# Antibody Fv variants against the N-terminal domain of RimO

Target, the MTTase N-terminal domain of ribosomal protein uS12 methylthiotransferase RimO from Shewanella sp.: NRIGFVSLGCPKNLVDSERILTQLRIDGYEVTNSYDNADLVIVNTCGFIDAAVEESLDAVREALEENGKVIVTGCLGAKENQIREVHPDVLEITGPHSYEAVLKHVHKYVP

Starting antibody Fv: VH: QITLKESGPTLVKPTQTLTLTCTFSGFKGSIKYARVSWIRQPPGKALEWLASIWTPRRKFYNPSLKSRLTVTKDTSKNQVVLTMTNMDPVDTATYYCARSLRLTLLYWGQGTLVTVSS VL: DIQMTQSPSSLSTSVGDRVTITCRASQDIGVFLAWYQQKPGKAPKLLIYDADKLYSGVASRFSGSGSGTDFTFTISSLQPEDVATYFCQQYFSKSWTFGQGTKLEIK

Folding the sequences together gives this model.
């Protein structure tokens, strides 16, 4: 029941991060910073500037290498094709402000 | 349009080491992060996973065969190589390489039959 | 290792019939299960991933269902070209395992 959570979000993504984390805990999931011990990793990305895009894509790569079961959300998630071209192994990609979709995906992969 | 092709010997004697090469064609860029697996199938029998390599440093082996297997990736040649030591007639099988996407085996090579006999 | 027990081992039925194949995992694997079709002399072909998702370009008569330990693969109306062996595969762990396969034939 462990969910890894990595936030690289813009300031506005902090609200979505807190909503996601709060609801995950209410639903009985344990939240961790560790990739290896998580059943699934969520990467909350930022795409506002090129450096944040590069940092977000690197975080996704690291999560895929360390865990392998990765959901992407946040600002960069609105550019699904860009993410899929670089990281085709990502399980699900959702855009910003889509915390309900993220939770639905988590429930799907870690019931 | 990505294709994978297995190459190597088709006849190996018991105790010899088998080396098989999986070559990518039509893959854009480097295969550094392409997840590749080796799977074998004895004639008329079930598929058996042998090894996977995600990056040159991230490798996974079937525990029952781990002591006999080595998988490597040569990104400059777009190749993945499997080495299996101490071959035995029971290892006679068709050997496949396959690329996974989203954890499923999506692109398979045509397979190569390796016969192990004296 | 997670064992995948597939049933039946072989099946003979008629064109147009509904075909059902089951796969049971020795532990909870969530939805991390795929179904493959393998025709004689050919490599396996992915049909269903994540238990119930049809891979692009695969005929709609193929479907999958289940989660946890019990999974079902269905062909709604058997066609002559569906003669093949069908395998399930778990990818919950990095040590992947396959079901022993179901050989499907037409009477």
């Amino acid at each position: 029941n462990r969910i890894g959570f990595v936030s690289l979000g813009c300031p506005k993504n902090l609200v979505d991060s807190e909503r996601i984390l709060t609801q995950l805990r209410i639903d009985g999931y344990e939240v961790t910073n560790s990739y290896d011990n998580a059943d699934l990793v969520i990467v909350n990305t930022c795409g506002f500037i090129d450096a944040a895009v590069e940092e977000s894509l690197d975080a996704v790569r690291e999560a895929l290498e360390e865990n392998g079961k990765v959901i992407v959300t946040g600002c960069l998630g609105a550019k699904e094709n860009q993410i899929r071209e670089v990281h085709p192994d990502v399980l699900e990609i959702t855009g910003p402000h889509s915390y309900e979709a993220v939770l639905k995906h988590v429930h799907k992969y870690v019931p | 349009q990505i294709t994978l092709k297995e190459s190597g010997p088709t006849l190996v004697k018991p105790t010899q080491t088998l080396t098989l090469t999986c070559t990518f064609s039509g893959f854009k860029g480097s295969i550094k992060y392409a997840r590749v697996s080796w799977i074998r199938q004895p004639p008329g029998k079930a598929l058996e996973w042998l090894a996977s390599i995600w990056t040159p440093r991230r490798k996974f082996y079937n525990p029952s065969l781990k002591s006999r297997l080595t998988v490597t990736k040569d990104t400059s040649k777009n190749q993945v190589v499997l080495t299996m030591t101490n071959m035995d007639p029971v290892d006679t099988a068709t050997y496949y390489c396959a690329r996974s996407l989203r954890l499923t085996l999506l692109y398979w090579g045509q397979g190569t039959l390796v016969t192990v006999s004296s | 290792d997670i064992q995948m027990t597939q049933s039946p081992s072989s099946l003979s039925t008629s064109v147009g019939d509904r075909v059902t194949i089951t796969c049971r995992a020795s532990q909870d694997i969530g939805v991390f299960l795929a179904w493959y079709q393998q025709k004689p002399g050919k490599a396996p072909k992915l049909l269903i991933y994540d238990a119930d998702k049809l891979y692009s370009g695969v005929a709609s008569r193929f479907s999958g269902s289940g989660s946890g330990t019990d999974f079902t693969f269905t062909i709604s109306s058997l066609q002559p070209e569906d003669v093949a062996t069908y395998f399930c595969q778990q990818y919950f762990s990095k040590s992947w395992t396959f079901g022993q396969g179901t050989k499907l034939e037409i009477k």

The modelled site on the target spanned helix residues Arg61, Leu64, Glu65, Asn67, Arg84, Val86, Lys108 and Tyr109, strand residues Lys69 and Glu92, and loop residues Gly68 and His87 through Leu91. Binder residues carry H: for the heavy chain or L: for the light chain, and target residues have no prefix. Numbering is sequential along each chain and follows no antibody scheme.

All structures and binding changes came from computed predictions of each variant's interface, and none was measured. Each variant was built on the best design so far, the incumbent, and compared with it.

## Charged side chains of the heavy and light loops

The first variant carried H:Lys32Glu, a charge reversal in CDR-H1. The starting design had no reliable placement on the target, so none of its residues had known partners. The variant ranked lower. It could not be placed either, leaving no contacts to explain the drop.

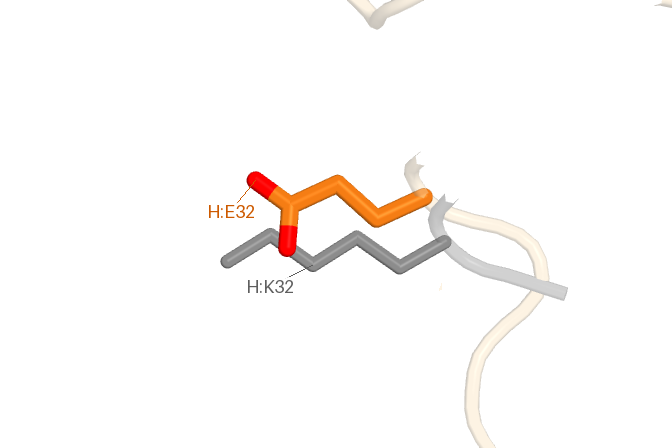
H:Lys32Glu, with the old side chain gray and the new one orange; target residues, blue in close-ups, are too distant to appear here. These views use one predicted model apiece and draw its polar contacts as dashes; the discussion ignores those that don't recur across predictions.

H:Arg35His put a shorter, mostly neutral ring in place of a CDR-H1 arginine. The predicted effect was negative. The docking remained uncertain, and the starting design was kept.

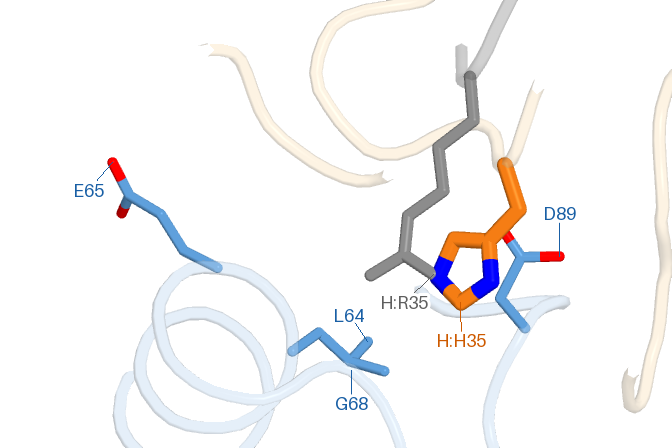
H:Arg35His with target Leu64, Glu65, Gly68 and Asp89.

In CDR-H3, H:Arg102Met removed a charge while keeping a long, flexible side chain. It was predicted to diminish binding, with no dependable geometry to show why.

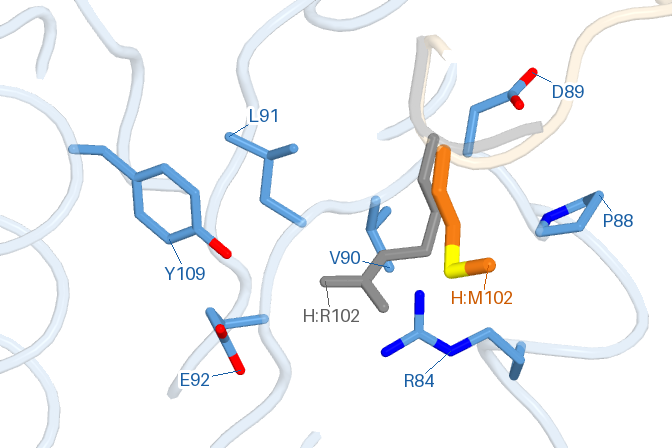
H:Arg102Met with target Arg84, Pro88 through Glu92, and Tyr109.

L:Asp50Met exchanged an acid in CDR-L2 for a nonpolar residue. This variant ranked below the incumbent, and its position on the target was unresolved.

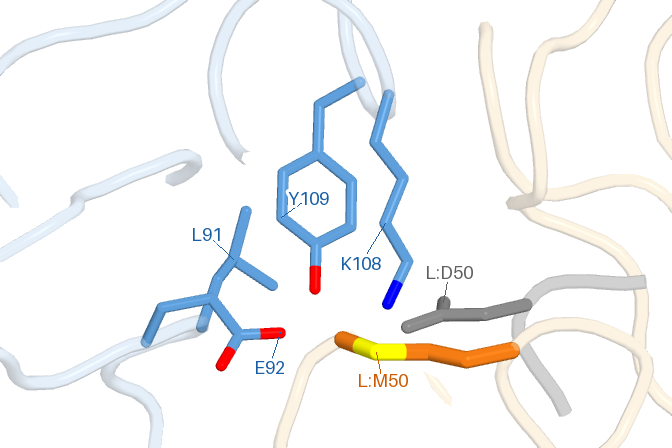
L:Asp50Met with target Leu91, Glu92, Lys108 and Tyr109.

H:Arg102Phe replaced the CDR-H3 arginine with an aromatic ring. Its predicted effect was negative, and no trustworthy binding mode emerged. The starting design remained the incumbent.

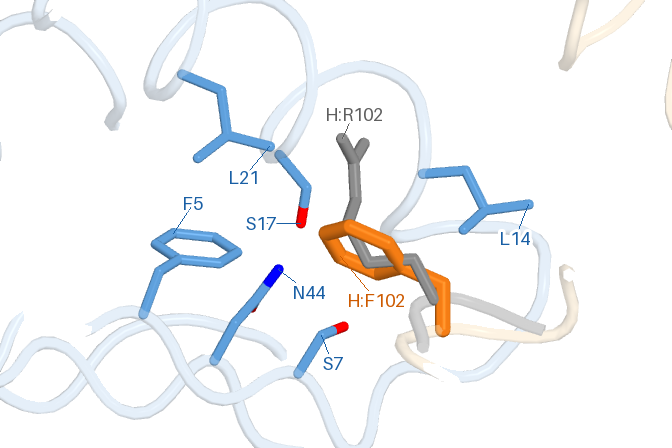
H:Arg102Phe, with the old binder laid onto the new pose and target Phe5, Ser7, Leu14, Ser17, Leu21 and Asn44 drawn.

L:Lys53Glu reversed the charge of a CDR-L2 lysine whose partners were likewise unknown. The variant ranked far higher and became the incumbent. The Fv now took a well-defined position, with L:Glu53 forming a salt bridge to Lys108. The original lysine would probably have repelled Lys108 in this arrangement, so the mutation may have both removed a conflict and added an attraction.

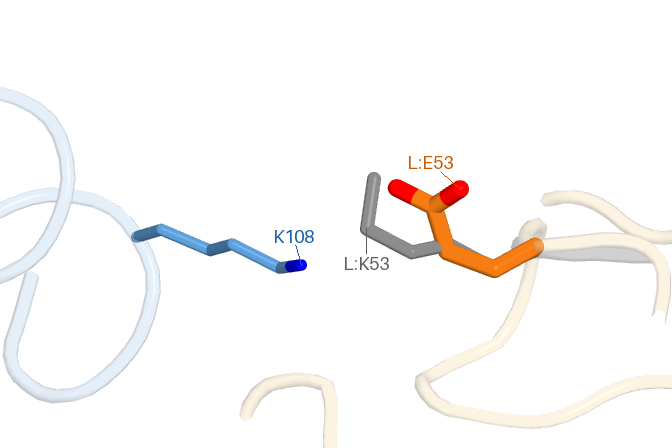
L:Lys53Glu with target Lys108.

## Contacts shared between the two chains

One variant combined H:Arg35His, H:Ser100His and L:Glu53Gln. In the incumbent, H:Arg35 hydrogen-bonded to the Leu64 backbone and lay against Asp89 in a salt bridge, H:Ser100 grazed Asp89, and L:Glu53 paired with Lys108. The ranking was essentially unchanged, and the incumbent stayed.

H:His35 rested against Asp89 and hydrogen-bonded to it, while H:His100 only brushed Pro88 and Asp89, and neighboring heavy-chain contacts shifted. L:Gln53 hardly reached Lys108. Giving up that salt bridge at no net cost suggested that removing the lysine had supplied much of the earlier gain, although the histidines could have compensated.

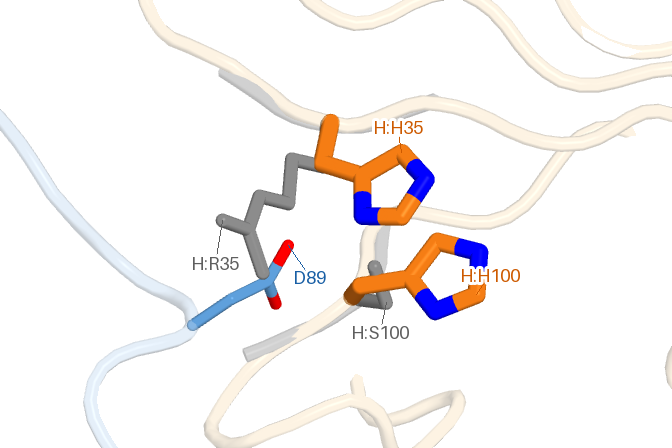
H:Arg35His and H:Ser100His with target Asp89, the old binder superposed on the new pose.

H:Arg57Tyr, L:Val31Leu and L:Glu53Asp came next. H:Arg57 had marginal contact with Glu65 and Glu66, L:Val31 sat against Lys108 and Tyr109, and L:Glu53 held its salt bridge. Together the mutations were predicted to diminish binding, and they were dropped.

Both new light-chain residues kept the old contacts, whereas H:Tyr57 found no lasting partner. Elsewhere H:Arg35 lost its hold on Leu64 and Asp89, while H:Tyr33 gained Val86 and His87 and H:Arg58 paired with Glu66. The loss at Asp89 may have contributed, but no single mutation could be blamed.

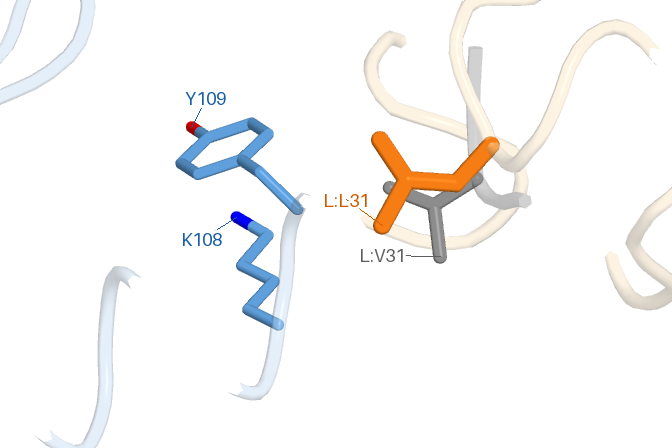
L:Val31Leu with target Lys108 and Tyr109.

Another variant joined H:Arg57Met, L:Phe32Trp and L:Phe92Ser. Beforehand, H:Arg57 skimmed Glu65 and Glu66, L:Phe32 leaned on Lys69 and Tyr109, and the L:Phe92 backbone hydrogen-bonded to Lys69. The predicted effect was positive, and all three were carried forward.

L:Trp32 kept the old partners and also reached Leu91, plausibly covering more nonpolar surface. L:Ser92 preserved the bond to Lys69, as a main-chain contact need not depend on a large side chain. H:Met57 made no consistent contact. The gain could not be divided among the three.

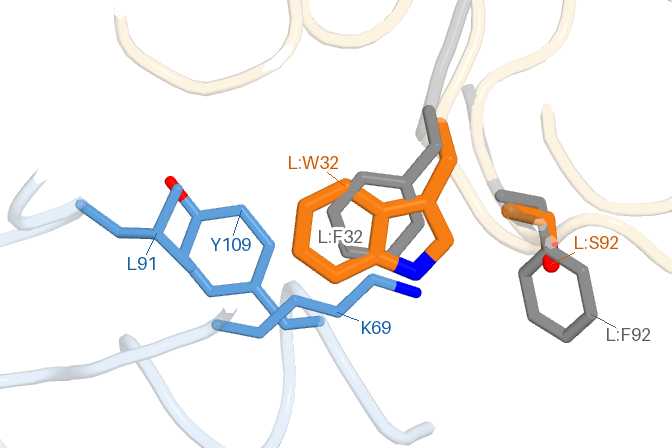
L:Phe32Trp and L:Phe92Ser with target Lys69, Leu91 and Tyr109.

## CDR-H3 and the loop around Asp89

H:Arg102Val introduced a short, branched side chain. The arginine had rested on Asp89 and Leu91, formed a salt bridge with Glu92, and hydrogen-bonded to Tyr109 and the Leu91 backbone. Its own backbone bonded to Asp89, and its charge lay near the similarly charged Arg84. The variant ranked far lower and was discarded. The Fv no longer had a credible placement, probably because valine lacked both the reach and the polar groups for that network.

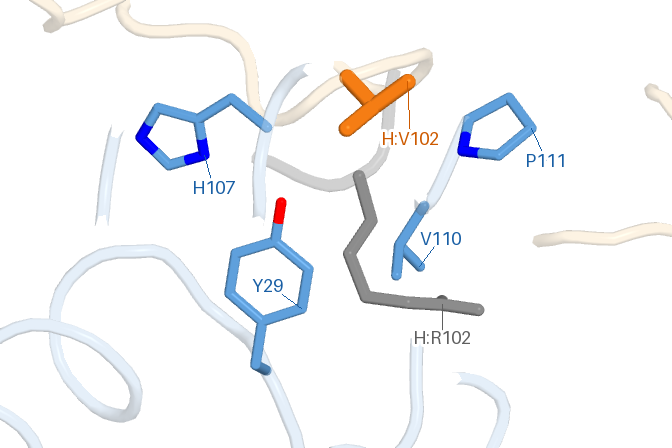
H:Arg102Val, with the old binder laid onto the new pose and target Tyr29, His107, Val110 and Pro111 drawn.

H:Leu101Glu was combined with two reversions, H:Met57Arg and L:Trp32Phe. H:Leu101 had touched Pro88, H:Met57 had no regular partner, and L:Trp32 covered Lys69, Leu91 and Tyr109. This set was predicted to boost binding and became the incumbent.

H:Glu101 lay against Arg84 as well as Pro88, and its backbone hydrogen-bonded to Asp89. L:Phe32 kept the same partners, so reaching Leu91 did not require tryptophan, and H:Arg57 had no stable contact in this model. H:Tyr33 and H:Trp54 gained packing, while H:Arg35 and H:Arg102 lost some. An acid near Arg84 was a plausible source of the gain, though no salt bridge appeared and the mutation was never tested alone.

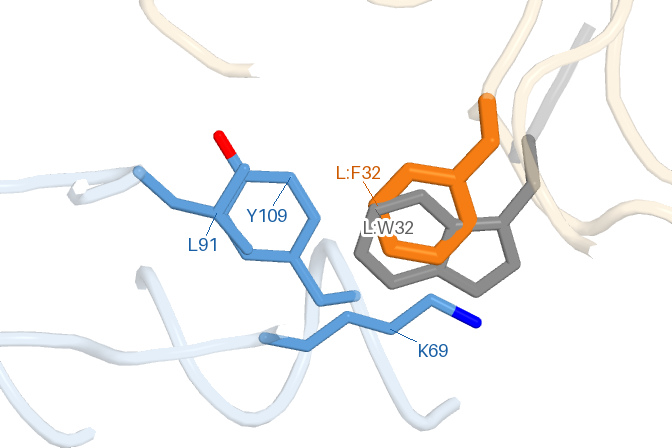
L:Trp32Phe with target Lys69, Leu91 and Tyr109.

H:Ser100Asp placed an acid one position earlier, where the serine now hydrogen-bonded to Asp89. The predicted effect was strongly negative, and serine was retained. H:Asp100 sat close to the negative charge of Asp89, and contacts in CDR-H1 and CDR-H2 rearranged. Repulsion was a likelier cause than size, since the bulkier histidine had been tolerated here in an earlier combination.

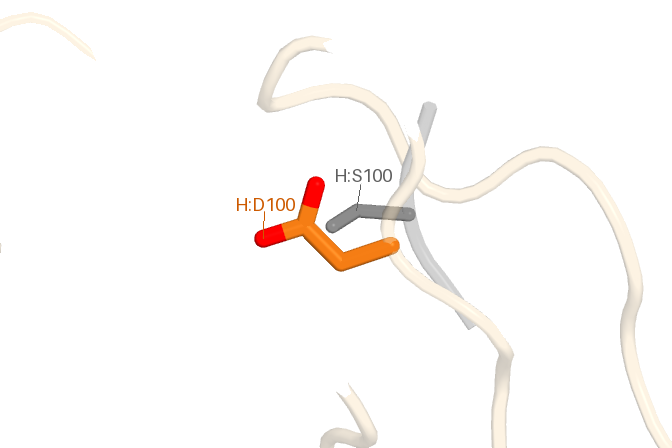
H:Ser100Asp, with the old binder superposed on the new pose and no target residue near enough to draw.

## CDR-H2 and the helix carrying Glu65

H:Trp54Leu changed a large aromatic residue that rested on Leu64 and Glu65. The variant ranked higher and took over as incumbent. H:Leu54 touched the same residues, so the contacts did not explain the gain. The smaller hydrophobic side chain may simply have fitted the helix surface more easily.

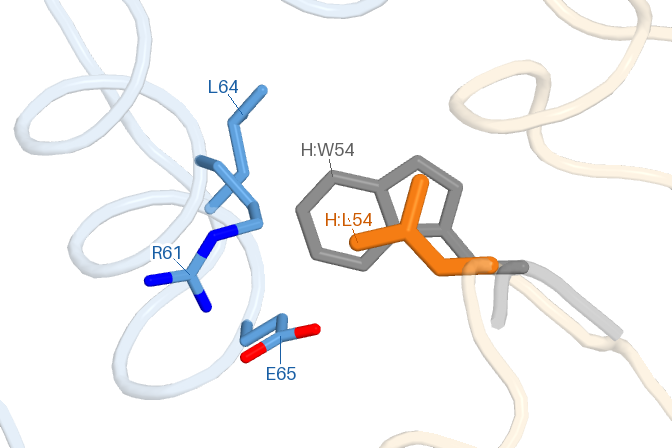
H:Trp54Leu with target Arg61, Leu64 and Glu65.

H:Arg58Lys swapped one basic residue for another. The arginine had lain along Glu65 and hydrogen-bonded to its backbone. Predicted binding was about level, so the mutation was not adopted. H:Lys58 reproduced those contacts. Elsewhere H:Arg35 gained a salt bridge to Asp89, and H:Arg102 traded its bonds to Leu91 and Glu92 for a salt bridge to Glu80, suggesting some latitude in its partners.

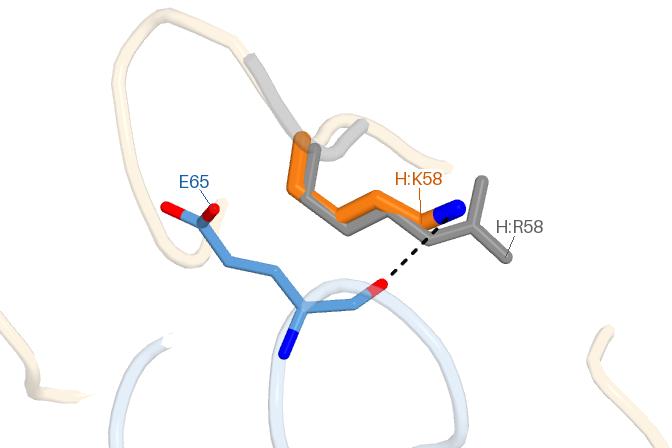
H:Arg58Lys with target Glu65.

H:Arg58Asn put a shorter, neutral amide at the same contact with Glu65. It ranked about even with the incumbent, which was kept. H:Asn58 maintained the packing and the backbone bond, so this position appeared to need no positive charge. H:Arg35 again paired with Asp89, while H:Ser100 lost its hydrogen bond to that residue.

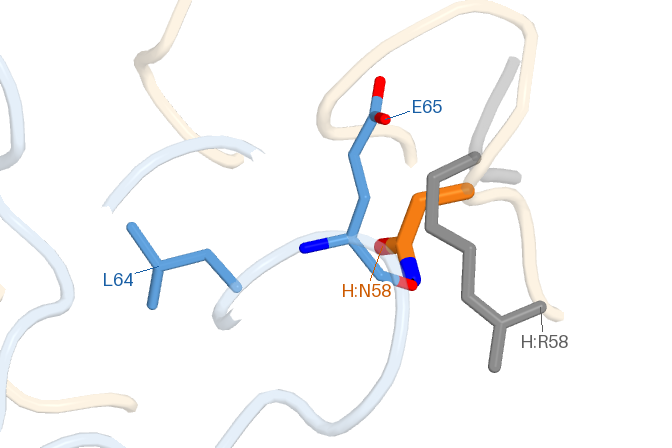
H:Arg58Asn with target Leu64 and Glu65.

## The surface around Leu91 and Glu92

H:Arg102Trp, H:Leu103Gln and L:Glu53Gln were made together. H:Arg102 had bonded to Pro88 and Asp89 through its main chain, and to Glu92, Tyr109 and the Leu91 backbone through its side chain, despite lying near Arg84 and Lys108. H:Leu103 nestled against Asp89 and Leu91, its backbone bonded to Asp89, and L:Glu53 paired with Lys108.

The combination was predicted to diminish binding sharply and was rejected. The Fv could no longer be positioned with confidence. Earlier substitutions pointed to the missing arginine as a likely cause, although the two glutamines may have added to the loss.

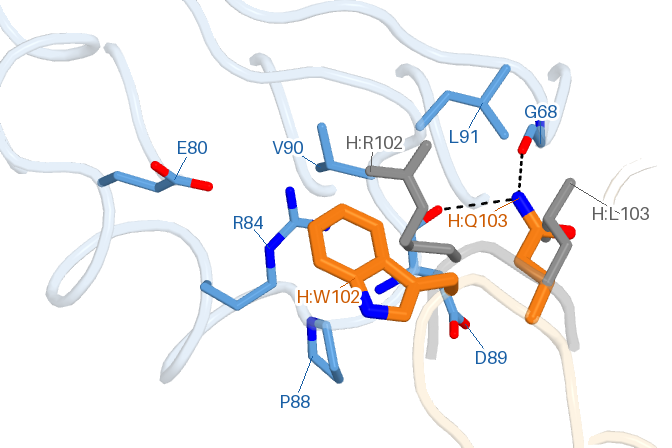
H:Arg102Trp and H:Leu103Gln with target Gly68, Glu80, Arg84 and Pro88 through Leu91.

H:Arg102Leu alone put a medium-sized hydrophobic residue into that same network of main-chain and side-chain bonds. It ranked far lower, leaving the incumbent in place. H:Leu102 kept the main-chain bonds to Pro88 and Asp89 but lost those to Leu91, Glu92 and Tyr109. L:Val31 also came away from Tyr109, L:Phe32 from Leu91, and H:Ser100 lost its bond to Asp89. The arginine's charged, hydrogen-bonding tip therefore seemed to be what mattered, perhaps also helping to seat the light chain.

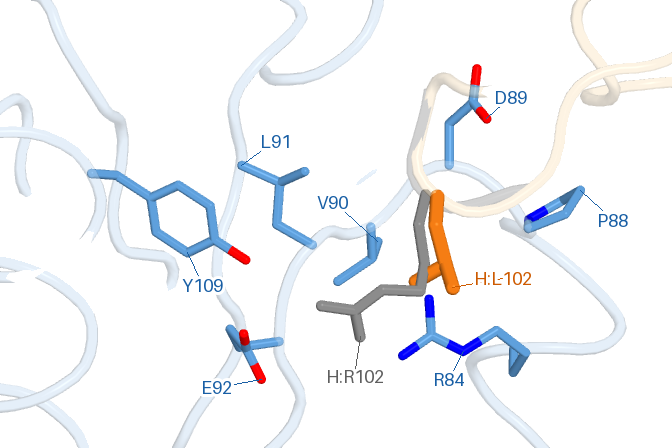
H:Arg102Leu with target Arg84, Pro88 through Glu92, and Tyr109.

## The whole interface

The best design overall was the incumbent established by H:Trp54Leu: VH: QITLKESGPTLVKPTQTLTLTCTFSGFKGSIKYARVSWIRQPPGKALEWLASILTPRRKFYNPSLKSRLTVTKDTSKNQVVLTMTNMDPVDTATYYCARSERLTLLYWGQGTLVTVSS VL: DIQMTQSPSSLSTSVGDRVTITCRASQDIGVFLAWYQQKPGKAPKLLIYDADELYSGVASRFSGSGSGTDFTFTISSLQPEDVATYFCQQYSSKSWTFGQGTKLEIK

It differed from the start by H:Trp54Leu, H:Leu101Glu, L:Lys53Glu and L:Phe92Ser, ranked far higher, and had a confidently predicted interface.

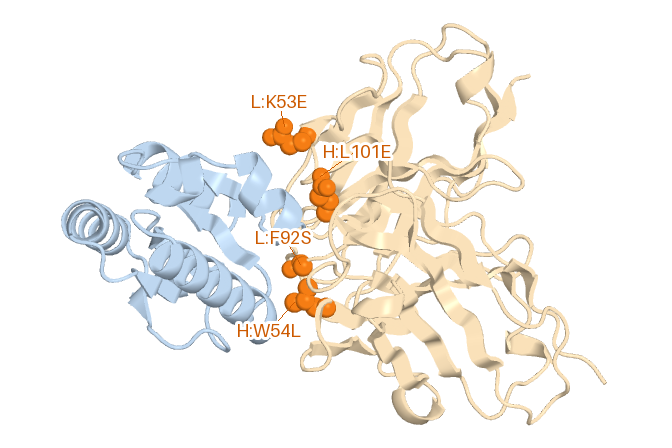
The final complex, with the target pale blue, the binder pale orange and side chains that differ from the start as orange spheres.

At the center of the site, the predictions favored a CDR-H3 that followed the target from Pro88 to Glu92, with main-chain hydrogen bonds and with H:Leu103 against Leu91. The clearest preference was for arginine at H:102, reaching Glu92, Tyr109 and the Leu91 backbone. They also favored a neutral residue at H:100 beside Asp89 and, less certainly, glutamate at H:101 toward Arg84.

On the light-chain side, the favored design faced Lys108 with the acids L:Asp50 and L:Glu53, although glutamine at L:53 was tolerated in one combination. Nonpolar L:Val31 and aromatic L:Phe32 covered Tyr109, and serine sufficed at L:92 for the backbone bond to Lys69. Along the Glu65 helix, leucine was preferred to tryptophan at H:54, and H:58 accepted each hydrogen-bond donor tried. H:Thr55 and H:Arg57 also engaged Glu65 in the final model, while H:Tyr33 lay on Arg61, Val86 and His87, and H:Arg35 on Asp89.

The predictions argued most strongly against lysine at L:53 opposite Lys108, aspartate at H:100 beside Asp89, and hydrophobic replacements for H:Arg102.